# Editing a minibinder against a Synechococcales epimerase/dehydratase protein

The target is an NAD-dependent epimerase/dehydratase domain-containing protein from Synechococcales.

Target sequence: MEEGCNPWARRVAVTGAGGALGSALRKGLQRRGATVIGVSRRPAPEDDGLIQGWLVWNGQVDAGLEALLLDVDILVINHGVNPLGRRDATAIAETLQANLVSAQALIDLFLRQTRQLPDRRRIHRELWVNTSEAEVGPAFSPVYEVSKRSLGTLLTLQSLDAPCTVRRLVLGPFRSGLNPYGPMSAGFVAERILDLAAWDLRLIIVSFNPCTYILAPLAGVTGALYGRLCTRPSVVNATFKADP

Starting binder sequence: SVDFAKYFTASDADFLPDYSANSPEGFTIDTMREALAKLREKKPSIPDFSDEEVEKLIFYVLSD

All structures and shifts in binding described here are computational predictions, and none has been checked by experiment.

## 1. A5V, F8Y and F59Y

With A5V, F8Y and F59Y, the binder is predicted to bind much more weakly than the starting design, which remains the current lead. Binder F59, on helix 3, rests against target P83, R86, A91 and E94, while binder A5 and F8 only graze the surface. An added hydroxyl may fit poorly at position 59, but the variant has no reliable pose to inspect.

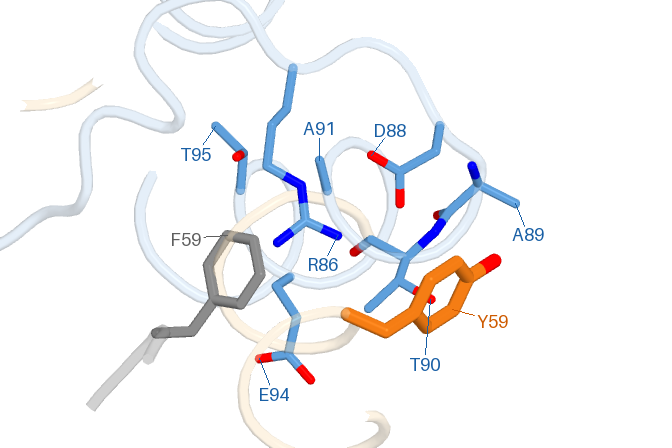
Binder F59Y overlaid on the starting pose, with the old side chain gray, the new one orange and target residues, including R86, A91 and E94, blue. Throughout, dashed lines are the polar contacts of just the one model drawn; the discussion ignores those that don't recur across predictions.

## 2. S63T and D64N

S63T and D64N make binding far less likely, by the model. In the current lead, the backbones of these last two residues hydrogen-bond to target R42 and G80, respectively. Such bonds could in principle survive both mild edits, so they do not explain why the variant cannot be placed with confidence.

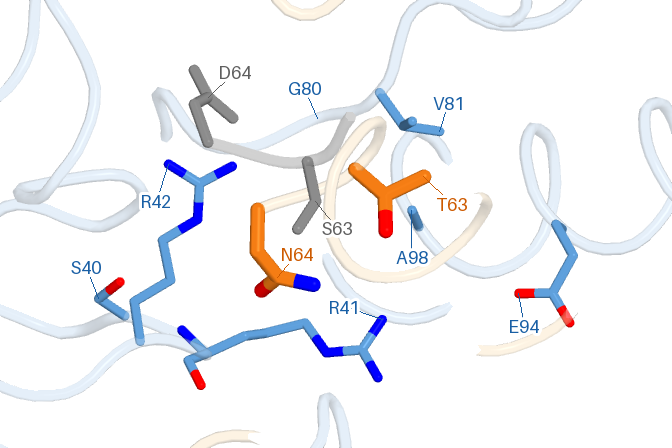
Binder S63T and D64N overlaid on the earlier pose, near target R42, G80 and V81.

## 3. I29V and E55D

The variant carrying I29V and E55D is predicted to bind more tightly and becomes the current lead. Binder position 29, on helix 2, makes no lasting target contact before or after. Binder D55 keeps the salt bridge to target R86 and still lies near the like-charged D88. The shorter acid may sit better between them, but the contacts at both positions are unchanged, and neither edit can be credited alone.

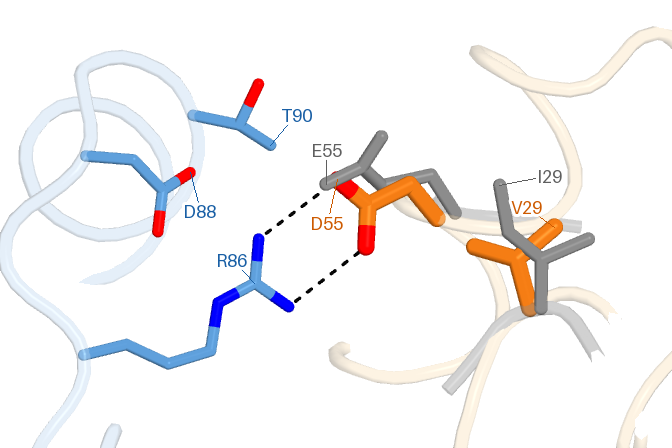
Binder E55D and I29V, with target R86, D88 and T90.

## 4. F8L, Y60E and L62P

Combining F8L, Y60E and L62P gives much weaker predicted binding. Binder Y60 normally lies against target R41 and R42 and hydrogen-bonds to the R41 backbone, whereas binder F8 and L62 make only glancing contact. No dependable pose emerges. Glutamate removes the aromatic surface and proline may distort the end of helix 3, so either could be responsible.

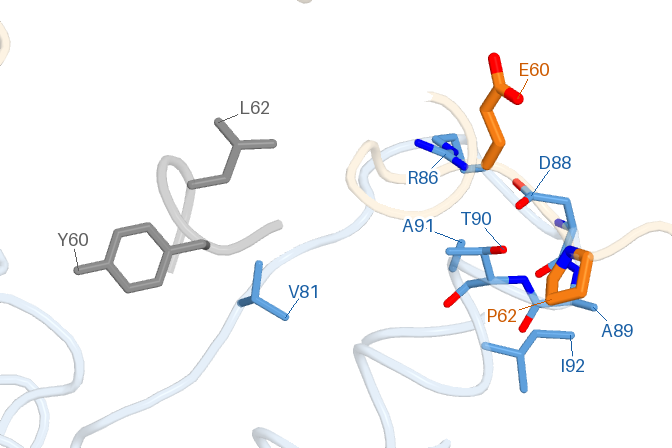
Binder L62P and Y60E overlaid on the earlier pose, with target V81, R86 and A91.

## 5. D55Q and D64H

With D55Q and D64H, the design is far less likely to bind, by the model. In the current lead, D55 pairs with target R86, and binder D64 touches target G16 while hydrogen-bonding to S40 and the G80 backbone. Giving up two acids beside an arginine-rich surface is plausibly costly, though the new contacts are uncertain.

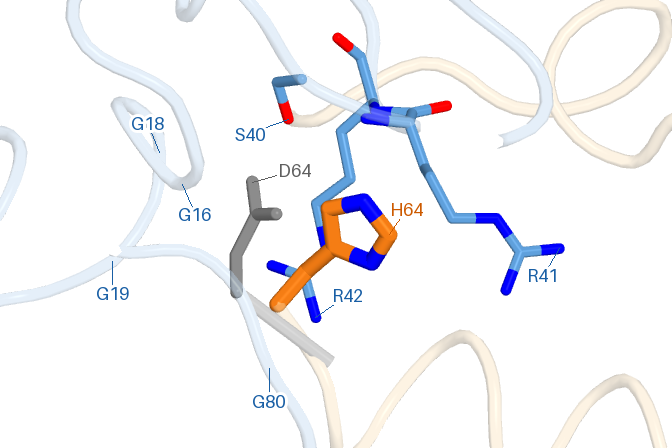
Binder D64H overlaid on the earlier pose, near target G16, S40 and G80.

## 6. F59W, S63D and D64E

F59W, S63D and D64E yield a variant predicted to bind much more weakly. Binder F59 fits among target V81, P83, R86, A91 and E94, and the binder's tail lies by target G80. All three edits enlarge a side chain, so crowding is a reasonable guess, with no trustworthy pose to support it.

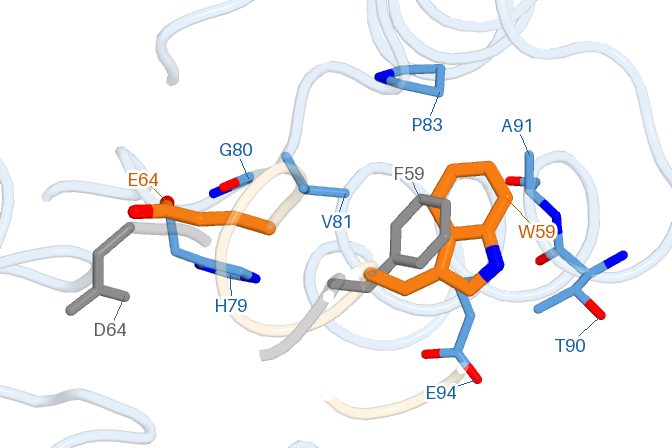
Binder F59W and D64E overlaid on the earlier pose, near target G80, P83 and E94.

## 7. Y60D and V61N

By the model, Y60D with V61N is much less likely to bind. Aspartate removes the binder ring that covers target R41 and R42. Binder V61 bonds to target R42 through its backbone, and asparagine, a poor helix former, might disturb that geometry. The variant finds no convincing placement.

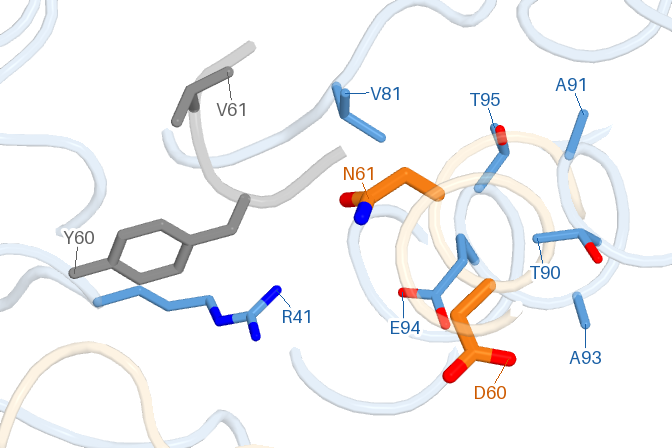
Binder Y60D and V61N overlaid on the earlier pose, with target R41, V81 and E94.

## 8. A13D and D55W

After A13D and D55W, predicted binding is far weaker. Binder A13, on helix 1, sits against target R42, where an acid might seem welcome. Tryptophan, however, cannot keep the salt bridge to target R86. That loss may outweigh any new attraction, although the pose is too uncertain to tell.

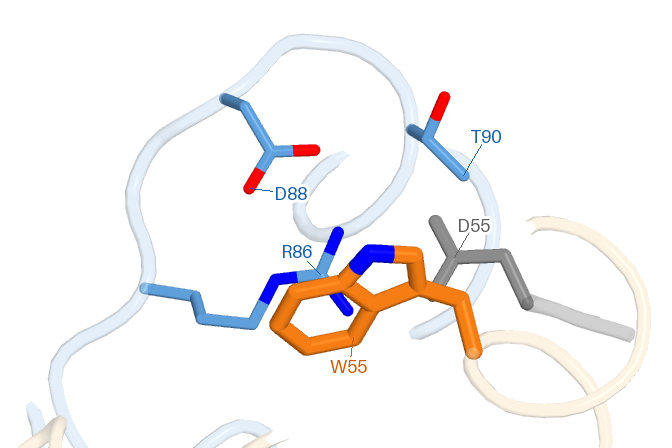
Binder D55W beside target R86, D88 and T90.

## 9. F59V and D64Q

The pair F59V and D64Q leaves the design much less likely to bind, by the model, and without a well-defined pose. Valine probably cannot span the patch that binder F59 covers between target V81 and E94. Glutamine also removes a charge from the binder's tail near target S40, so the blame cannot be assigned to one edit.

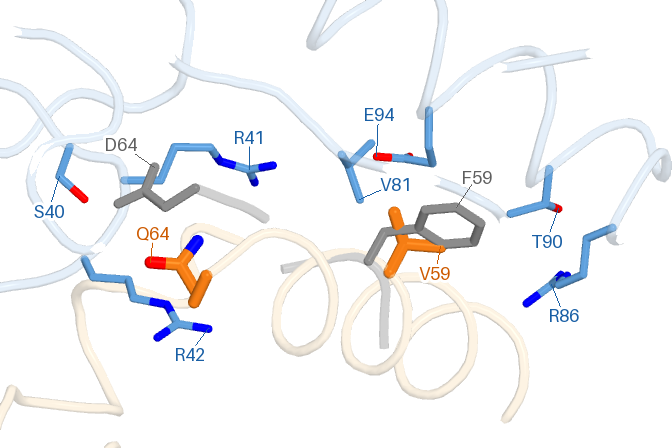
Binder F59V and D64Q overlaid on the earlier pose, with target S40, V81, R86 and E94.

## 10. A5E and S63Q

With A5E and S63Q, the binder is predicted to bind more weakly. Both positions only brush the target in the current lead. Now binder E5 forms a salt bridge with target R41 and touches N58, while binder Q63 leans on target R41 and makes a backbone hydrogen bond to R42. Binder Y19 also reaches target R42 and G177. These gains do not explain the decline, and they show that added contacts need not improve a design.

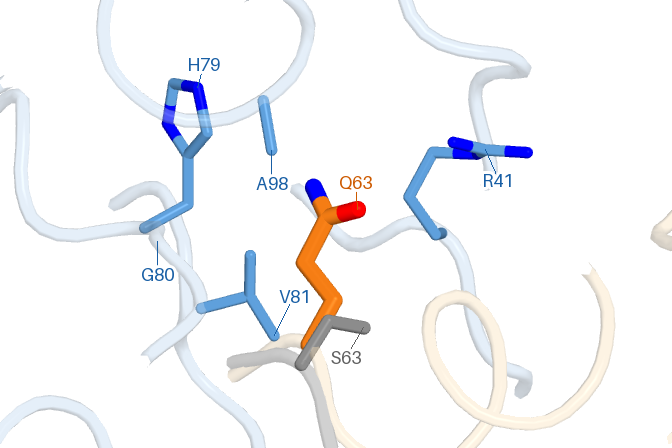
Binder S63Q among target R41, H79, G80 and V81.

## 11. A10S and S20A

A10S and S20A give tighter predicted binding, and both pass into the current lead. Binder A10 only skims target P43, A44 and P45, whereas serine settles against P45. Binder position 20 has no persistent target contact either way, though alanine may steady helix 1. Either edit could account for the gain.

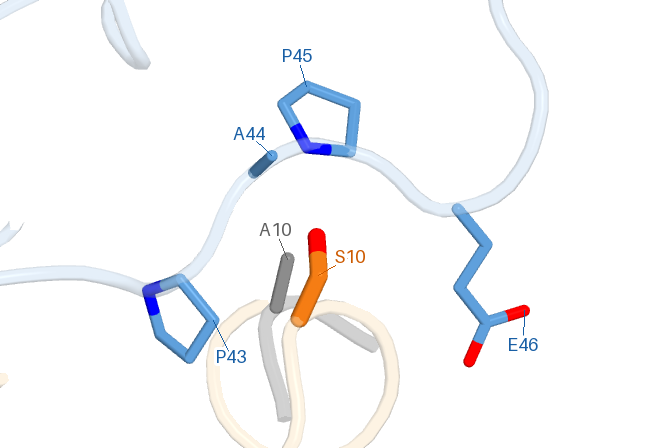
Binder A10S beside target P43, A44, P45 and E46.

## 12. S10A, T31V and D55E

The variant with S10A, T31V and D55E is less likely to bind, by the model. Binder A10 still meets target P45, and binder position 31 stays out of the interface. Binder E55 keeps the bridge to target R86 and even escapes the nearby D88 charge. The result is compatible with a preference for aspartate at 55, but the contacts offer no explanation.

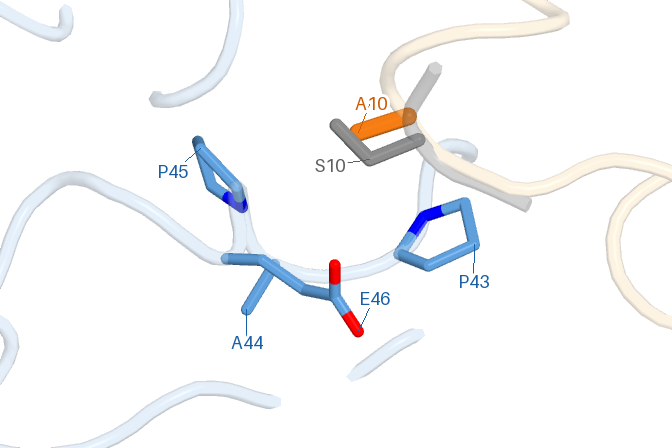
Binder S10A beside target P43, A44, P45 and E46.

## 13. T9M, S10I and F59Y

Together, T9M, S10I and F59Y are predicted to weaken binding greatly, and no reliable pose results. The first two put larger hydrophobic groups near the target's P43 to E46 loop. F59Y again accompanies a steep decline, which suggests that the site by target P83 and A91 disfavors a hydroxyl, although neither variant isolates it.

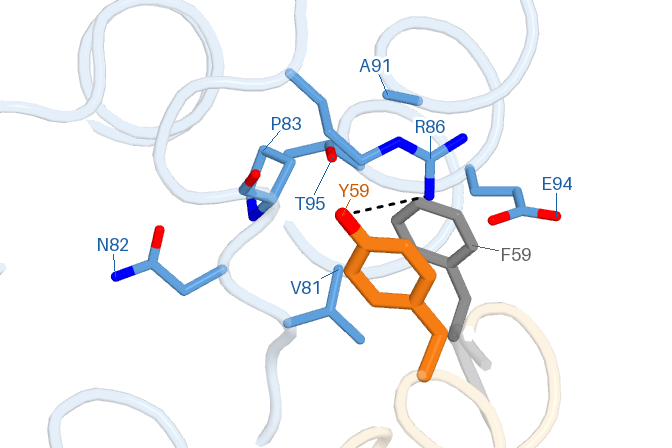
Binder F59Y among target V81, P83, R86, A91 and E94.

## 14. S10A, S11K and P17K

Carrying S10A, S11K and P17K, the design is predicted to bind more tightly and takes over as the current lead. Binder K17 reaches target L178, where proline made no lasting contact, despite approaching the like-charged target R42. Binder A10 eases away from target P45, binder K11 loses a faint contact with target E46, and binder A5 now rests on target P43. The hydrocarbon stem of K17 may help, as may removing a proline from helix 1, but the effects are not separated.

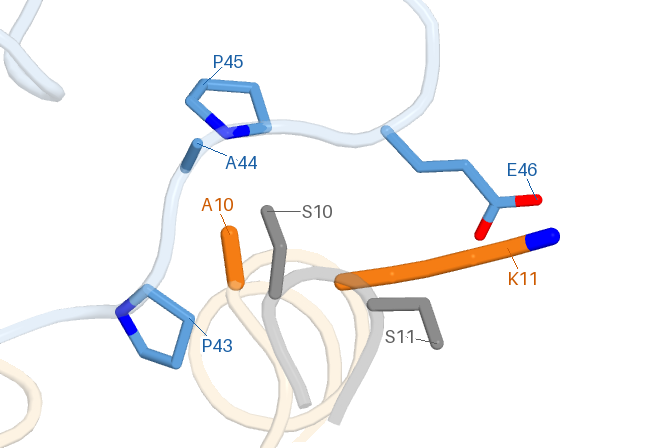
Binder S10A and S11K beside target P43, A44, P45 and E46.

## 15. F8G, S63F and D64A

F8G, S63F and D64A make binding much less likely, by the model. In the current lead, S63 lies against target V81 and binder D64 against target G19, with their backbones bonded to target R42 and G80. A bulky ring and a lost acid may unseat this tail, while glycine may loosen the binder loop near target P43. The variant's own placement is unresolved.

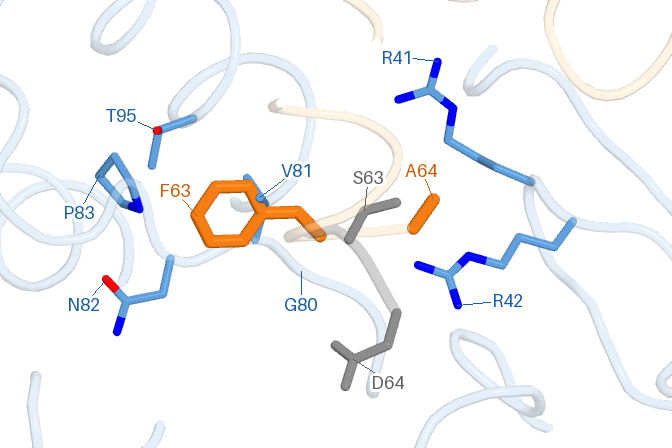
Binder S63F and D64A overlaid on the earlier pose, near target R42, G80 and V81.

## 16. F27Y and V61G

The F27Y and V61G variant is predicted to bind far more weakly. Binder Y27 keeps phenylalanine's contacts with target L84 and L178, but binder G61 loses the backbone hydrogen bond to target R42. Glycine is thus the likelier culprit, perhaps because it frays helix 3: even a backbone contact can depend on the side chain.

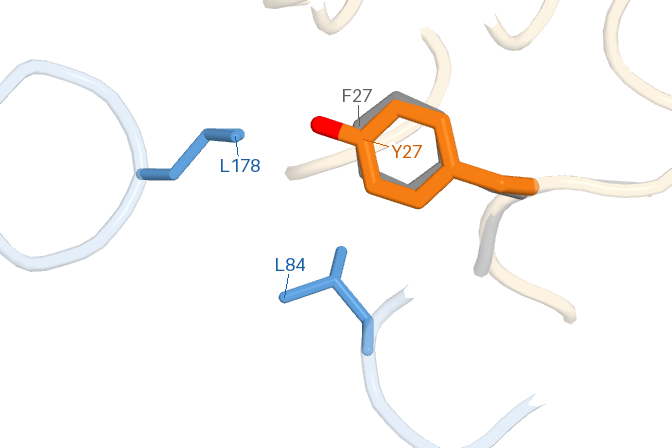
Binder F27Y beside target L84 and L178.

## 17. A13W and S63W

Introducing A13W and S63W leaves the design far less likely to bind, by the model. Binder W13 extends its contact from target R42 to P43. Binder W63 meets target R41, H79 and A98 but gives up V81 and the backbone bond to R42. Although binder K11 gains target E46, binder A5, F27 and Y60 lose target P43, L84 and R42, respectively. The large rings appear to shift the binder out of position.

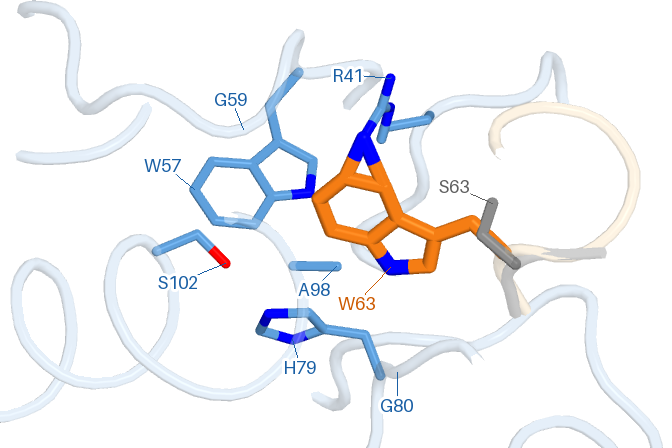
Binder S63W among target R41, H79 and A98.

## 18. A13V, Y60F and D64Q

With A13V, Y60F and D64Q, predicted binding is weaker, and the current lead stands. Binder V13 still touches target R42. Binder F60 stays against target R41 but loses the hydrogen bond to its backbone and the R42 contact, suggesting a role for the tyrosine hydroxyl. Binder Q64 keeps the backbone bond to target G80 but leaves G19. Binder D14 also loses its salt bridge to target R42, and binder A5 its contact with target P43.

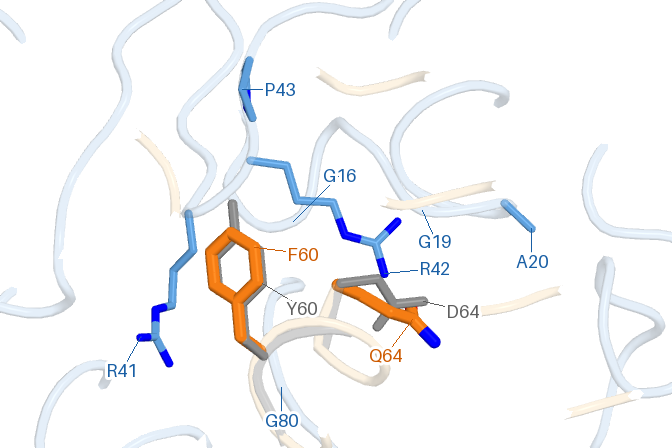
Binder Y60F and D64Q, with target G19, R41, R42 and G80.

## What this target wants from a binder

The best design is variant 14, which differs from the start by S11K, P17K, S20A, I29V and E55D. It is predicted to bind much more tightly than the starting design, with a confidently modelled interface.

Final binder sequence: SVDFAKYFTAKDADFLKDYAANSPEGFTVDTMREALAKLREKKPSIPDFSDEEVDKLIFYVLSD

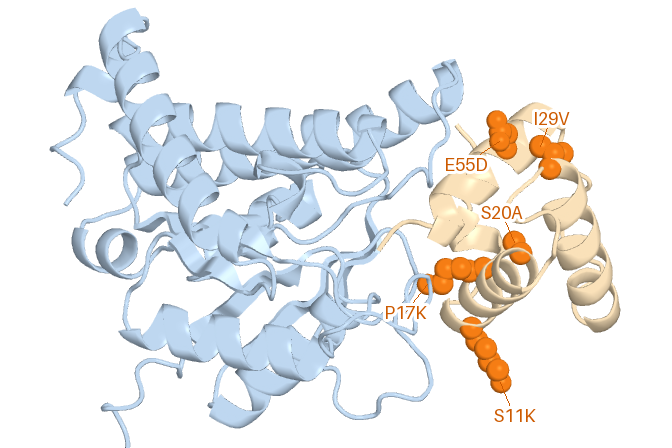
The whole final complex, with the target pale blue, the binder pale orange and side chains that differ from the start as orange spheres.

The predictions favor an interface carried by binder helix 3 and its tail. They favor an acid at 55, probably aspartate, for target R86; phenylalanine at 59 for the patch around target V81, P83 and A91; and tyrosine at 60 for target R41 and R42. Binder V61, a small S63 and an acidic D64 supply backbone hydrogen bonds to target R42 and G80.

Around this core, the binder's small A13 and acidic D14 engage target R42. Hydrophobic binder F27 and L62 cover target L84 and L178, with the long side chain of binder K17 also reaching L178.

The predictions argue against bulky residues in the tail, glycine or proline late in helix 3, and loss of the charge at 55. Every variant that edits binder positions 59 to 64 fares worse, although each carries several edits. The gains come from variants that leave this stretch intact, keep an acid at 55 and adjust helices 1 and 2.